The target was PurS, a subunit of phosphoribosylformylglycinamidine synthase, an enzyme of purine biosynthesis. The site combined an acid-rich helix with neighbouring strands and loops, and the binder was an antibody Fv. All structures and binding outcomes described here were predicted by computation, and none came from an assay.

Target sequence: MYLVKVYVTYKESVLDPQGEAVKGAVHRLGYQNVSEIRIGKYFEIKVTDSNKESVAAEIEEVCDKLLANVNMETYRYEIIEMEDKEQ

Starting antibody: VH: QVQLVQSGAEVKKPGSSVKVSCKASGYSASHLRISWVRQAPGQGLEYLGIIRSARDFTNYNEKFKGRVTITADKSTSTAYMELSSLRSEDTAVYYCARFAPNALYEVEGKFVWGQGTMVTVSS VL: DVVMTQSPLSLPVTLGQPASISCRSSQSLVDPEGVTLLYWFQQRPGQSPRRLIYEVSKRFSGVPDRFSGSGSGTDFTLKISRVEAEDVGVYYCMQLLDDSLTFGQGTKLEIK

Modelled complex:
Amino acid sequence: MYLVKVYVTYKESVLDPQGEAVKGAVHRLGYQNVSEIRIGKYFEIKVTDSNKESVAAEIEEVCDKLLANVNMETYRYEIIEMEDKEQ
Amino acid sequence: QVQLVQSGAEVKKPGSSVKVSCKASGYSASHLRISWVRQAPGQGLEYLGIIRSARDFTNYNEKFKGRVTITADKSTSTAYMELSSLRSEDTAVYYCARFAPNALYEVEGKFVWGQGTMVTVSS
Amino acid sequence: DVVMTQSPLSLPVTLGQPASISCRSSQSLVDPEGVTLLYWFQQRPGQSPRRLIYEVSKRFSGVPDRFSGSGSGTDFTLKISRVEAEDVGVYYCMQLLDDSLTFGQGTKLEIK
Repeated sequence: MYLVKVYVTYKESVLDPQGEAVKGAVHRLGYQNVSEIRIGKYFEIKVTDSNKESVAAEIEEVCDKLLANVNMETYRYEIIEMEDKEQ
Repeated sequence: QVQLVQSGAEVKKPGSSVKVSCKASGYSASHLRISWVRQAPGQGLEYLGIIRSARDFTNYNEKFKGRVTITADKSTSTAYMELSSLRSEDTAVYYCARFAPNALYEVEGKFVWGQGTMVTVSS
Repeated sequence: DVVMTQSPLSLPVTLGQPASISCRSSQSLVDPEGVTLLYWFQQRPGQSPRRLIYEVSKRFSGVPDRFSGSGSGTDFTLKISRVEAEDVGVYYCMQLLDDSLTFGQGTKLEIK
């Protein structure tokens, strides 16, 4: 079994409207030294598979099709092998 | 392992089109991520564009003013690059490549070049 | 568009001596996860480009340890500690930020 951690954010070239709004609020709280805030999506995905490369291929397809809008967002991921203790 | 195998050399007349194929084998064959790069004789590498086939995403270098079209056939794990309105300055070796930087570690098999396809445009 | 600028464009080197190639980007290549998307490729005469260094300083498998990369932000360097005859070719830096891809002009390494 594998745990996949996926991090989805806006591309560097794309303005993050939620991040900009939060930055404005943070500035109003007195933290003027905050120069950028970016907000993203985080997924923890458990996959039953014996092959890490098969998991990577599936996750990249799922990210491209669903989890990230590839026009506006980018993603990074890591795959962690988990011990199956239920069997 | 991932391998990219391209179609053979082509000789074309000015004003015509060329379509170069790039067949992927190994991991991720059903999910194509293929960039196209060319190299004119004695010159550097020049990016043409990319396809990410899972959502039919494409992005093109503006220099080519809509002359380039990149497509994919998932059933054959093959990407295609078509360049239209050919000129003599389009004579180059055309490479396909996989550049997939999304894993936070281990990038082996995610950065692979095809063997190149010579396209000659002459009258 | 991100512009990648290499120097020198031509680099004659004596066998066994070090070589250093500079690459500068017109903007930061750091992605939202803090990864710097700067790559080096080697192209030997008559061959396809070959992967060399990823993410500034990490060698691809099979790349000799005489190759090293360094840099941050917009300034990057490829070094060869002891040039061998097989190192002849053209070296390219490349950026891959936001599905945008740009190469440097290339640096031709020759044995003098």

Numbering runs sequentially along each chain rather than by an antibody scheme. Antibody residues are marked heavy or light, and unmarked residues belong to the target. Each candidate was made from, and compared with, the best design up to that point, called the reference.

The first candidate changed heavy arginine 55 to serine in CDR-H2. The arginine lay against Lys65 and hydrogen-bonded to the backbones of Asp64 and Lys65. The swap was a predicted improvement and became the reference. Serine hydrogen-bonded to Asp64 and touched Val70, although heavy His31 lost its own bond to Asp64. A small side chain probably fitted better at this end of the helix.

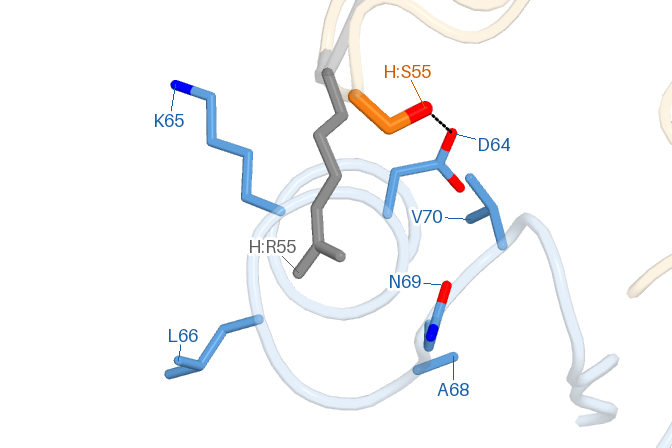
Heavy arginine 55 to serine near Asp64, Lys65 and Val70, with the old side chain gray, the new one orange and target residues blue. Here and below, any dashes link polar atoms that lie close in one sampled model; only those that persist from model to model count as bonds in the text.

Next came light glutamate 33 to phenylalanine in CDR-L1, where the glutamate touched Tyr7 and Arg76. According to the prediction, this candidate bound better, and it was carried forward. The ring kept both partners and added Val8, Thr9, Thr74 and Tyr75. Covering two strands with a nonpolar face was the likely benefit.

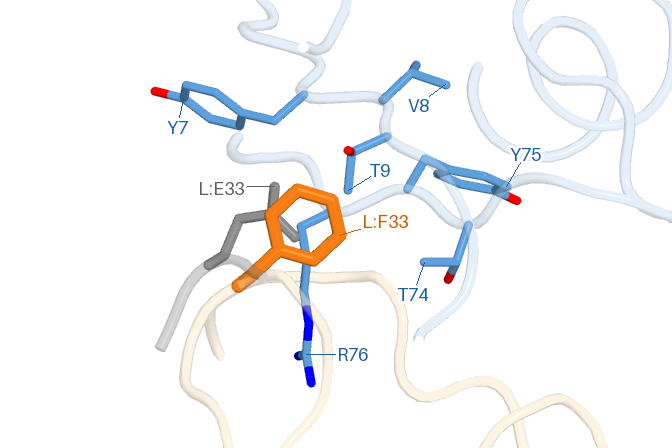
Light glutamate 33 to phenylalanine near Tyr7, Thr9, Thr74 and Arg76.

The swap of heavy arginine 33 to glutamine altered a CDR-H1 residue with no lasting target contact. Predicted affinity fell, so arginine stayed. Glutamine made no lasting contact either, but heavy Arg52 and heavy Ser55 left Val70, and nearby hydrogen bonds were rearranged. The arginine may have helped indirectly, by positioning its neighbours.

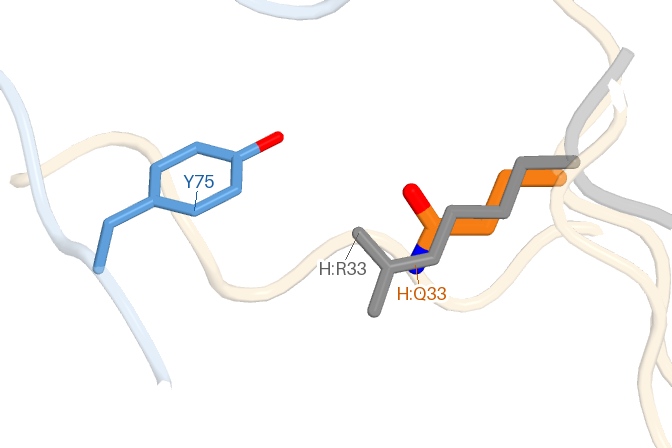
Heavy arginine 33 to glutamine near Tyr75.

In the same loop, heavy tyrosine 27 to phenylalanine removed the hydroxyl from a residue resting on Glu53. Computed binding resembled that of the reference, which was retained. Phenylalanine had no consistent partner, suggesting that the Glu53 contact contributed little.

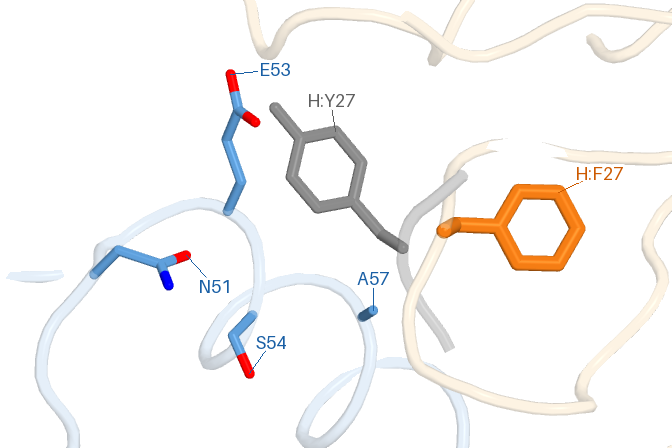
Heavy tyrosine 27 to phenylalanine near Asn51, Glu53 and Ser54.

Heavy valine 107 to alanine shortened a CDR-H3 side chain that only grazed Ala56. The candidate was about equal in predicted binding and was not adopted. Alanine lost that touch, but there was probably little to lose.

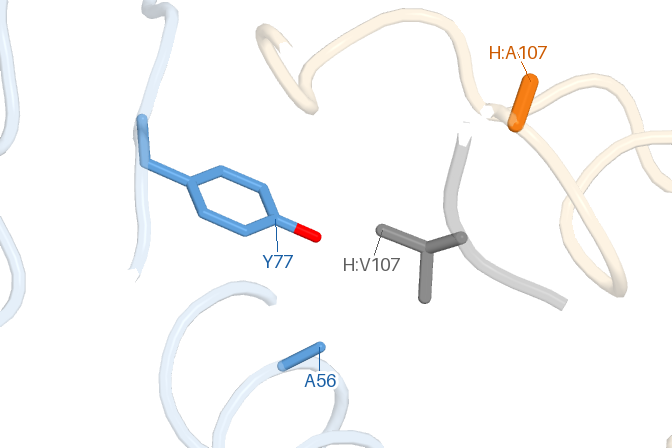
Heavy valine 107 to alanine near Ala56 and Tyr77.

Four swaps then came together: heavy phenylalanine 57 to leucine, heavy asparagine 102 to glycine, heavy leucine 104 to isoleucine and heavy lysine 110 to aspartate. The phenylalanine covered Val70 and Asn71, and the lysine formed a salt bridge with Glu60. The asparagine touched Tyr75 and Tyr77 and hydrogen-bonded to the Tyr75 backbone, while the leucine lay along Arg76, Tyr77 and Glu78.

The set was predicted to preserve affinity, and the reference stood. The salt bridge and the asparagine's side-chain contacts vanished, but heavy Leu57 kept both partners, and heavy positions 102 and 104 still made backbone-to-backbone hydrogen bonds with Tyr77. That strand-like pairing may have sustained the interface, although gains and losses could also have cancelled.

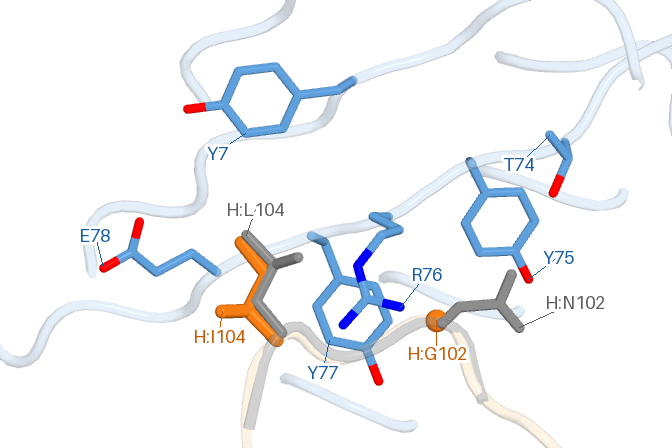
Heavy leucine 104 to isoleucine and heavy asparagine 102 to glycine near Tyr75, Arg76, Tyr77 and Glu78.

Heavy leucine 104 to isoleucine was tried again, now with heavy serine 55 to alanine. The leucine lay along Arg76 to Glu78, and the serine by this stage touched only Val70. The pair was a computed improvement and became the reference. Isoleucine reproduced the leucine's contacts, while alanine nestled against both Asp64 and Val70. Closer packing there was a plausible cause, but neither swap was tested alone.

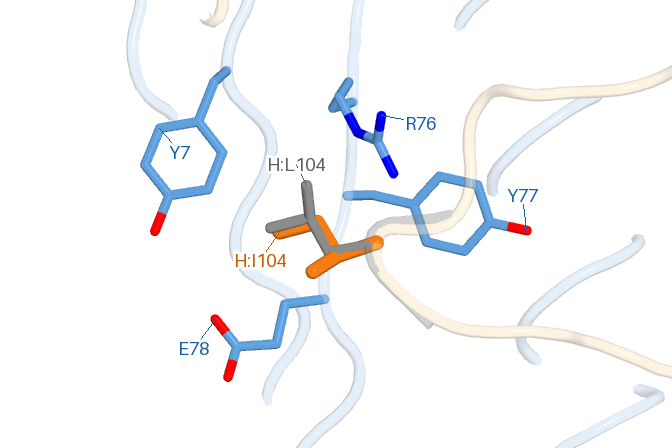
Heavy leucine 104 to isoleucine near Tyr7, Arg76, Tyr77 and Glu78.

Heavy alanine 55 to histidine placed a ring where the methyl group met Asp64 and Val70. The prediction had this candidate binding worse, and alanine remained. Histidine kept Val70 and hydrogen-bonded to the Asp64 backbone, but no longer packed against that residue. As with the original arginine, a backbone bond apparently did not repay the extra bulk.

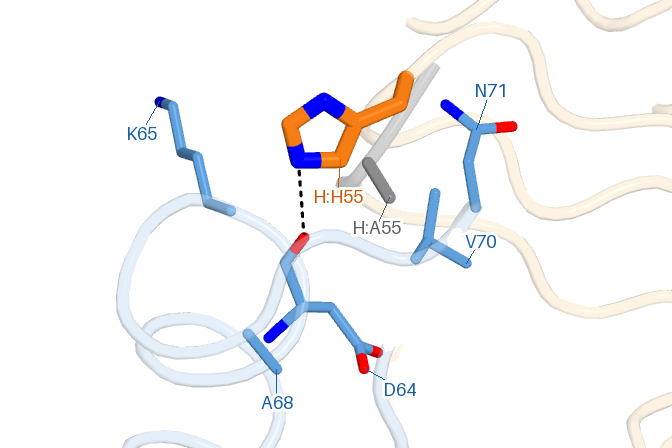
Heavy alanine 55 to histidine near Asp64, Lys65 and Val70.

Heavy lysine 110 to tyrosine replaced the CDR-H3 residue that leaned on Glu60 and paired with its charge. Expected affinity held steady, leaving the reference unchanged. Tyrosine still lay against Glu60 and hydrogen-bonded to the Ala57 backbone. Either this compensated for the salt bridge, or the bridge was worth little.

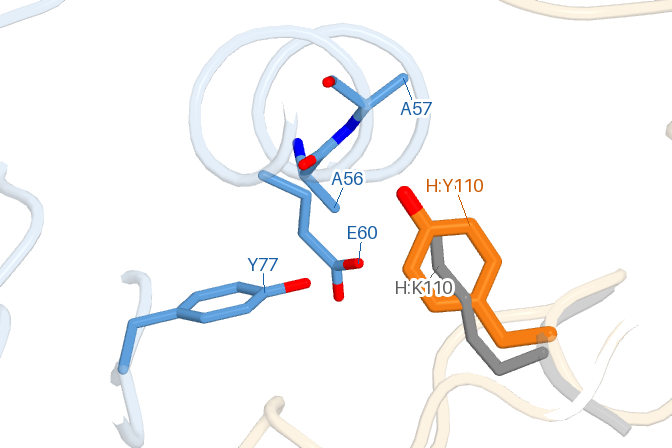
Heavy lysine 110 to tyrosine near Ala57 and Glu60.

Another candidate joined heavy arginine 33 to lysine with heavy alanine 54 to arginine. The old arginine just brushed Tyr75, and the alanine sat against Glu61 and Lys65. Modelled binding trailed that of the reference, and both swaps were dropped. Lysine made no stable contact, while the new arginine kept Glu61 but lost Lys65. Repulsion from Lys65 or lost support from heavy Arg33 could have been responsible.

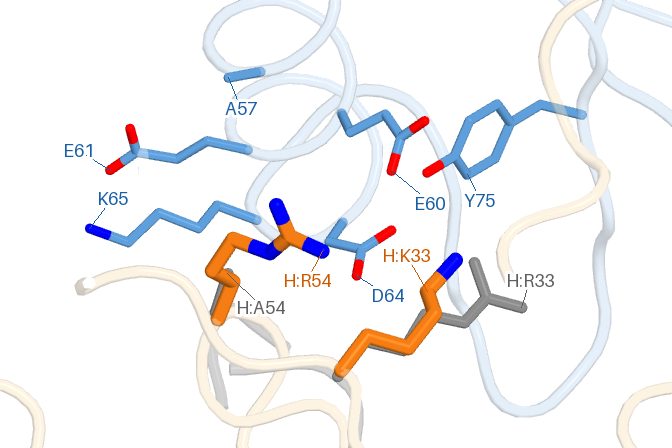
Heavy alanine 54 to arginine and heavy arginine 33 to lysine near Glu61, Lys65 and Tyr75.

Heavy histidine 31 to asparagine was combined with light phenylalanine 33 to valine. The histidine touched Glu60, Glu61 and Asp64, hydrogen-bonding to the last, and the phenylalanine spanned the two strands. This candidate was predicted to be a far weaker binder and was set aside. Asparagine only skimmed the three acids, and valine reached just Tyr7 and Arg76. Losing ring-shaped cover on two patches probably explained the drop, in unknown proportions.

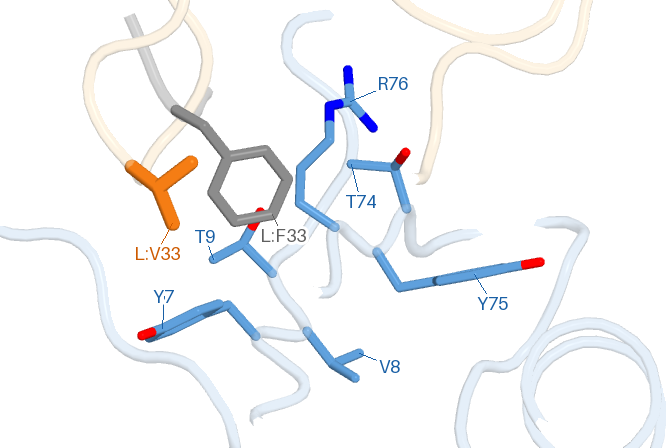
Light phenylalanine 33 to valine near Tyr7, Thr9, Thr74 and Arg76.

Heavy lysine 110 to glutamate reversed the charge of the residue paired with Glu60. The swap was computed to leave affinity about the same, and lysine stayed. Glutamate sat near the like-charged Glu60 and hydrogen-bonded to Tyr77. Together with the aspartate and tyrosine candidates, this suggested that charge mattered little here, as often happens where water screens an ion pair.

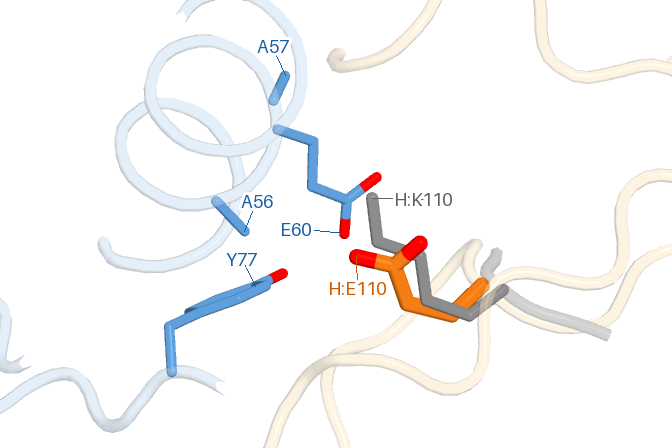
Heavy lysine 110 to glutamate near Glu60 and Tyr77.

The next candidate carried heavy serine 28 to aspartate, heavy histidine 31 to tyrosine, heavy lysine 110 to arginine and light valine 30 to isoleucine. The serine grazed Ala57 and the valine grazed Glu12. The histidine lay across Glu60, Glu61 and Asp64, and the lysine bridged to Glu60.

The combination was a predicted improvement and became the reference. Tyrosine hydrogen-bonded to Glu60 as well as Asp64, and aspartate settled against Ala57. Arginine kept the salt bridge, and isoleucine remained marginal. Fuller engagement of the helix was the likely reason, though no single swap could be credited.

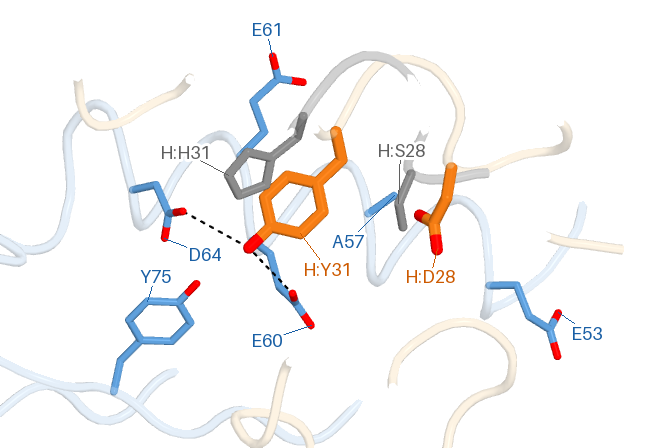
Heavy histidine 31 to tyrosine and heavy serine 28 to aspartate near Ala57, Glu60, Glu61 and Asp64.

Heavy alanine 103 to leucine enlarged a CDR-H3 residue that touched Tyr77 and hydrogen-bonded through its backbone to Arg76. By the prediction, the candidate bound worse, so alanine was kept. Leucine reached Ile79 as well as Tyr77, but the Arg76 bond disappeared, as did the bond from heavy Tyr31 to Glu60 and the helix contacts of heavy Val107. The larger group may have displaced the loop.

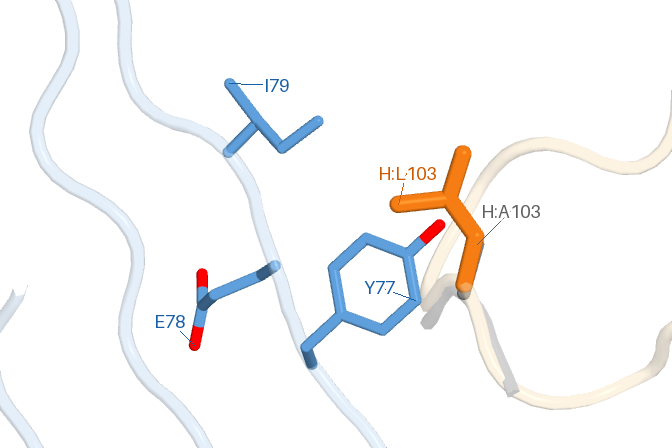
Heavy alanine 103 to leucine near Tyr77, Glu78 and Ile79.

A further candidate combined heavy alanine 54 to valine, heavy alanine 55 to leucine, heavy asparagine 102 to tryptophan and light aspartate 98 to tyrosine. Between them, the alanines touched Glu61, Asp64, Lys65 and Val70. The asparagine held Tyr75 and Tyr77, and the aspartate, in CDR-L3, touched Lys11 and hydrogen-bonded to Ser13.

Predicted affinity fell sharply, and the reference stood. Valine kept the same partners, leucine added Lys65, tryptophan bonded to Glu60, and tyrosine reached Thr74 and the Glu12 backbone. However, the hydrogen bonds to Ser13 and the Tyr75 backbone were lost, along with that from heavy Tyr31 to Glu60. Four enlargements probably crowded the interface, though their separate effects were unresolved.

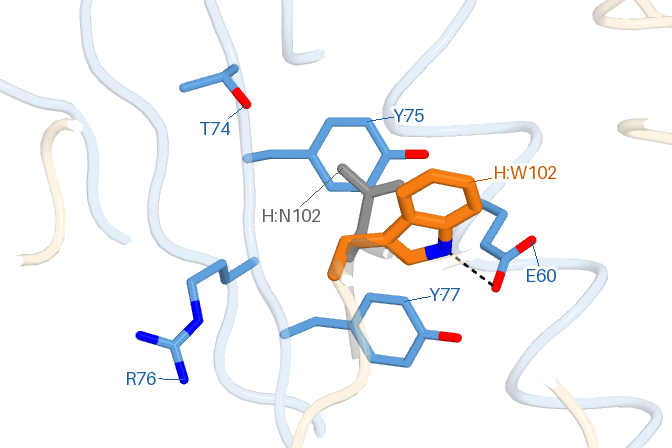
Heavy asparagine 102 to tryptophan near Glu60, Tyr75 and Tyr77.

The best design overall was the thirteenth candidate, predicted to bind far better than the start, with a confidently modelled interface. Its new residues were heavy Asp28, heavy Tyr31, heavy Ala55, heavy Ile104, heavy Arg110, light Ile30 and light Phe33.

Final antibody: VH: QVQLVQSGAEVKKPGSSVKVSCKASGYDASYLRISWVRQAPGQGLEYLGIIRSAADFTNYNEKFKGRVTITADKSTSTAYMELSSLRSEDTAVYYCARFAPNAIYEVEGRFVWGQGTMVTVSS VL: DVVMTQSPLSLPVTLGQPASISCRSSQSLIDPFGVTLLYWFQQRPGQSPRRLIYEVSKRFSGVPDRFSGSGSGTDFTLKISRVEAEDVGVYYCMQLLDDSLTFGQGTKLEIK

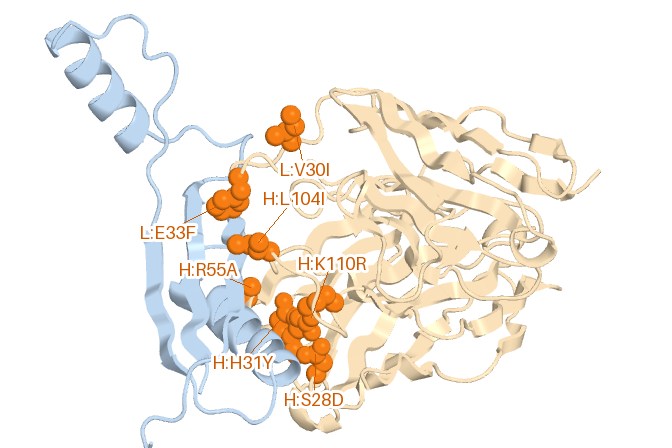
The final complex, with the target pale blue, the antibody pale orange and side chains that differ from the start as orange spheres.

On the target's strands, the predictions favored a broad aromatic side chain at light position 33 and a CDR-H3 backbone paired with Tyr77 through heavy positions 102 and 104, with a small alanine between them. On the acidic helix, they favored a hydrogen-bonding ring at heavy position 31 and small residues at heavy positions 54 and 55. Heavy Arg33 was best retained despite its scant direct contact. The salt bridges from heavy Arg52 to Asp64 and from light Glu55 to Arg76 persisted but were never tested by a swap, while heavy positions 27, 107 and 110 tolerated the changes tried. The predictions argued against shrinking the two rings together and against bulk at heavy positions 55 and 103, where a new contact did not make up for an apparently poorer fit.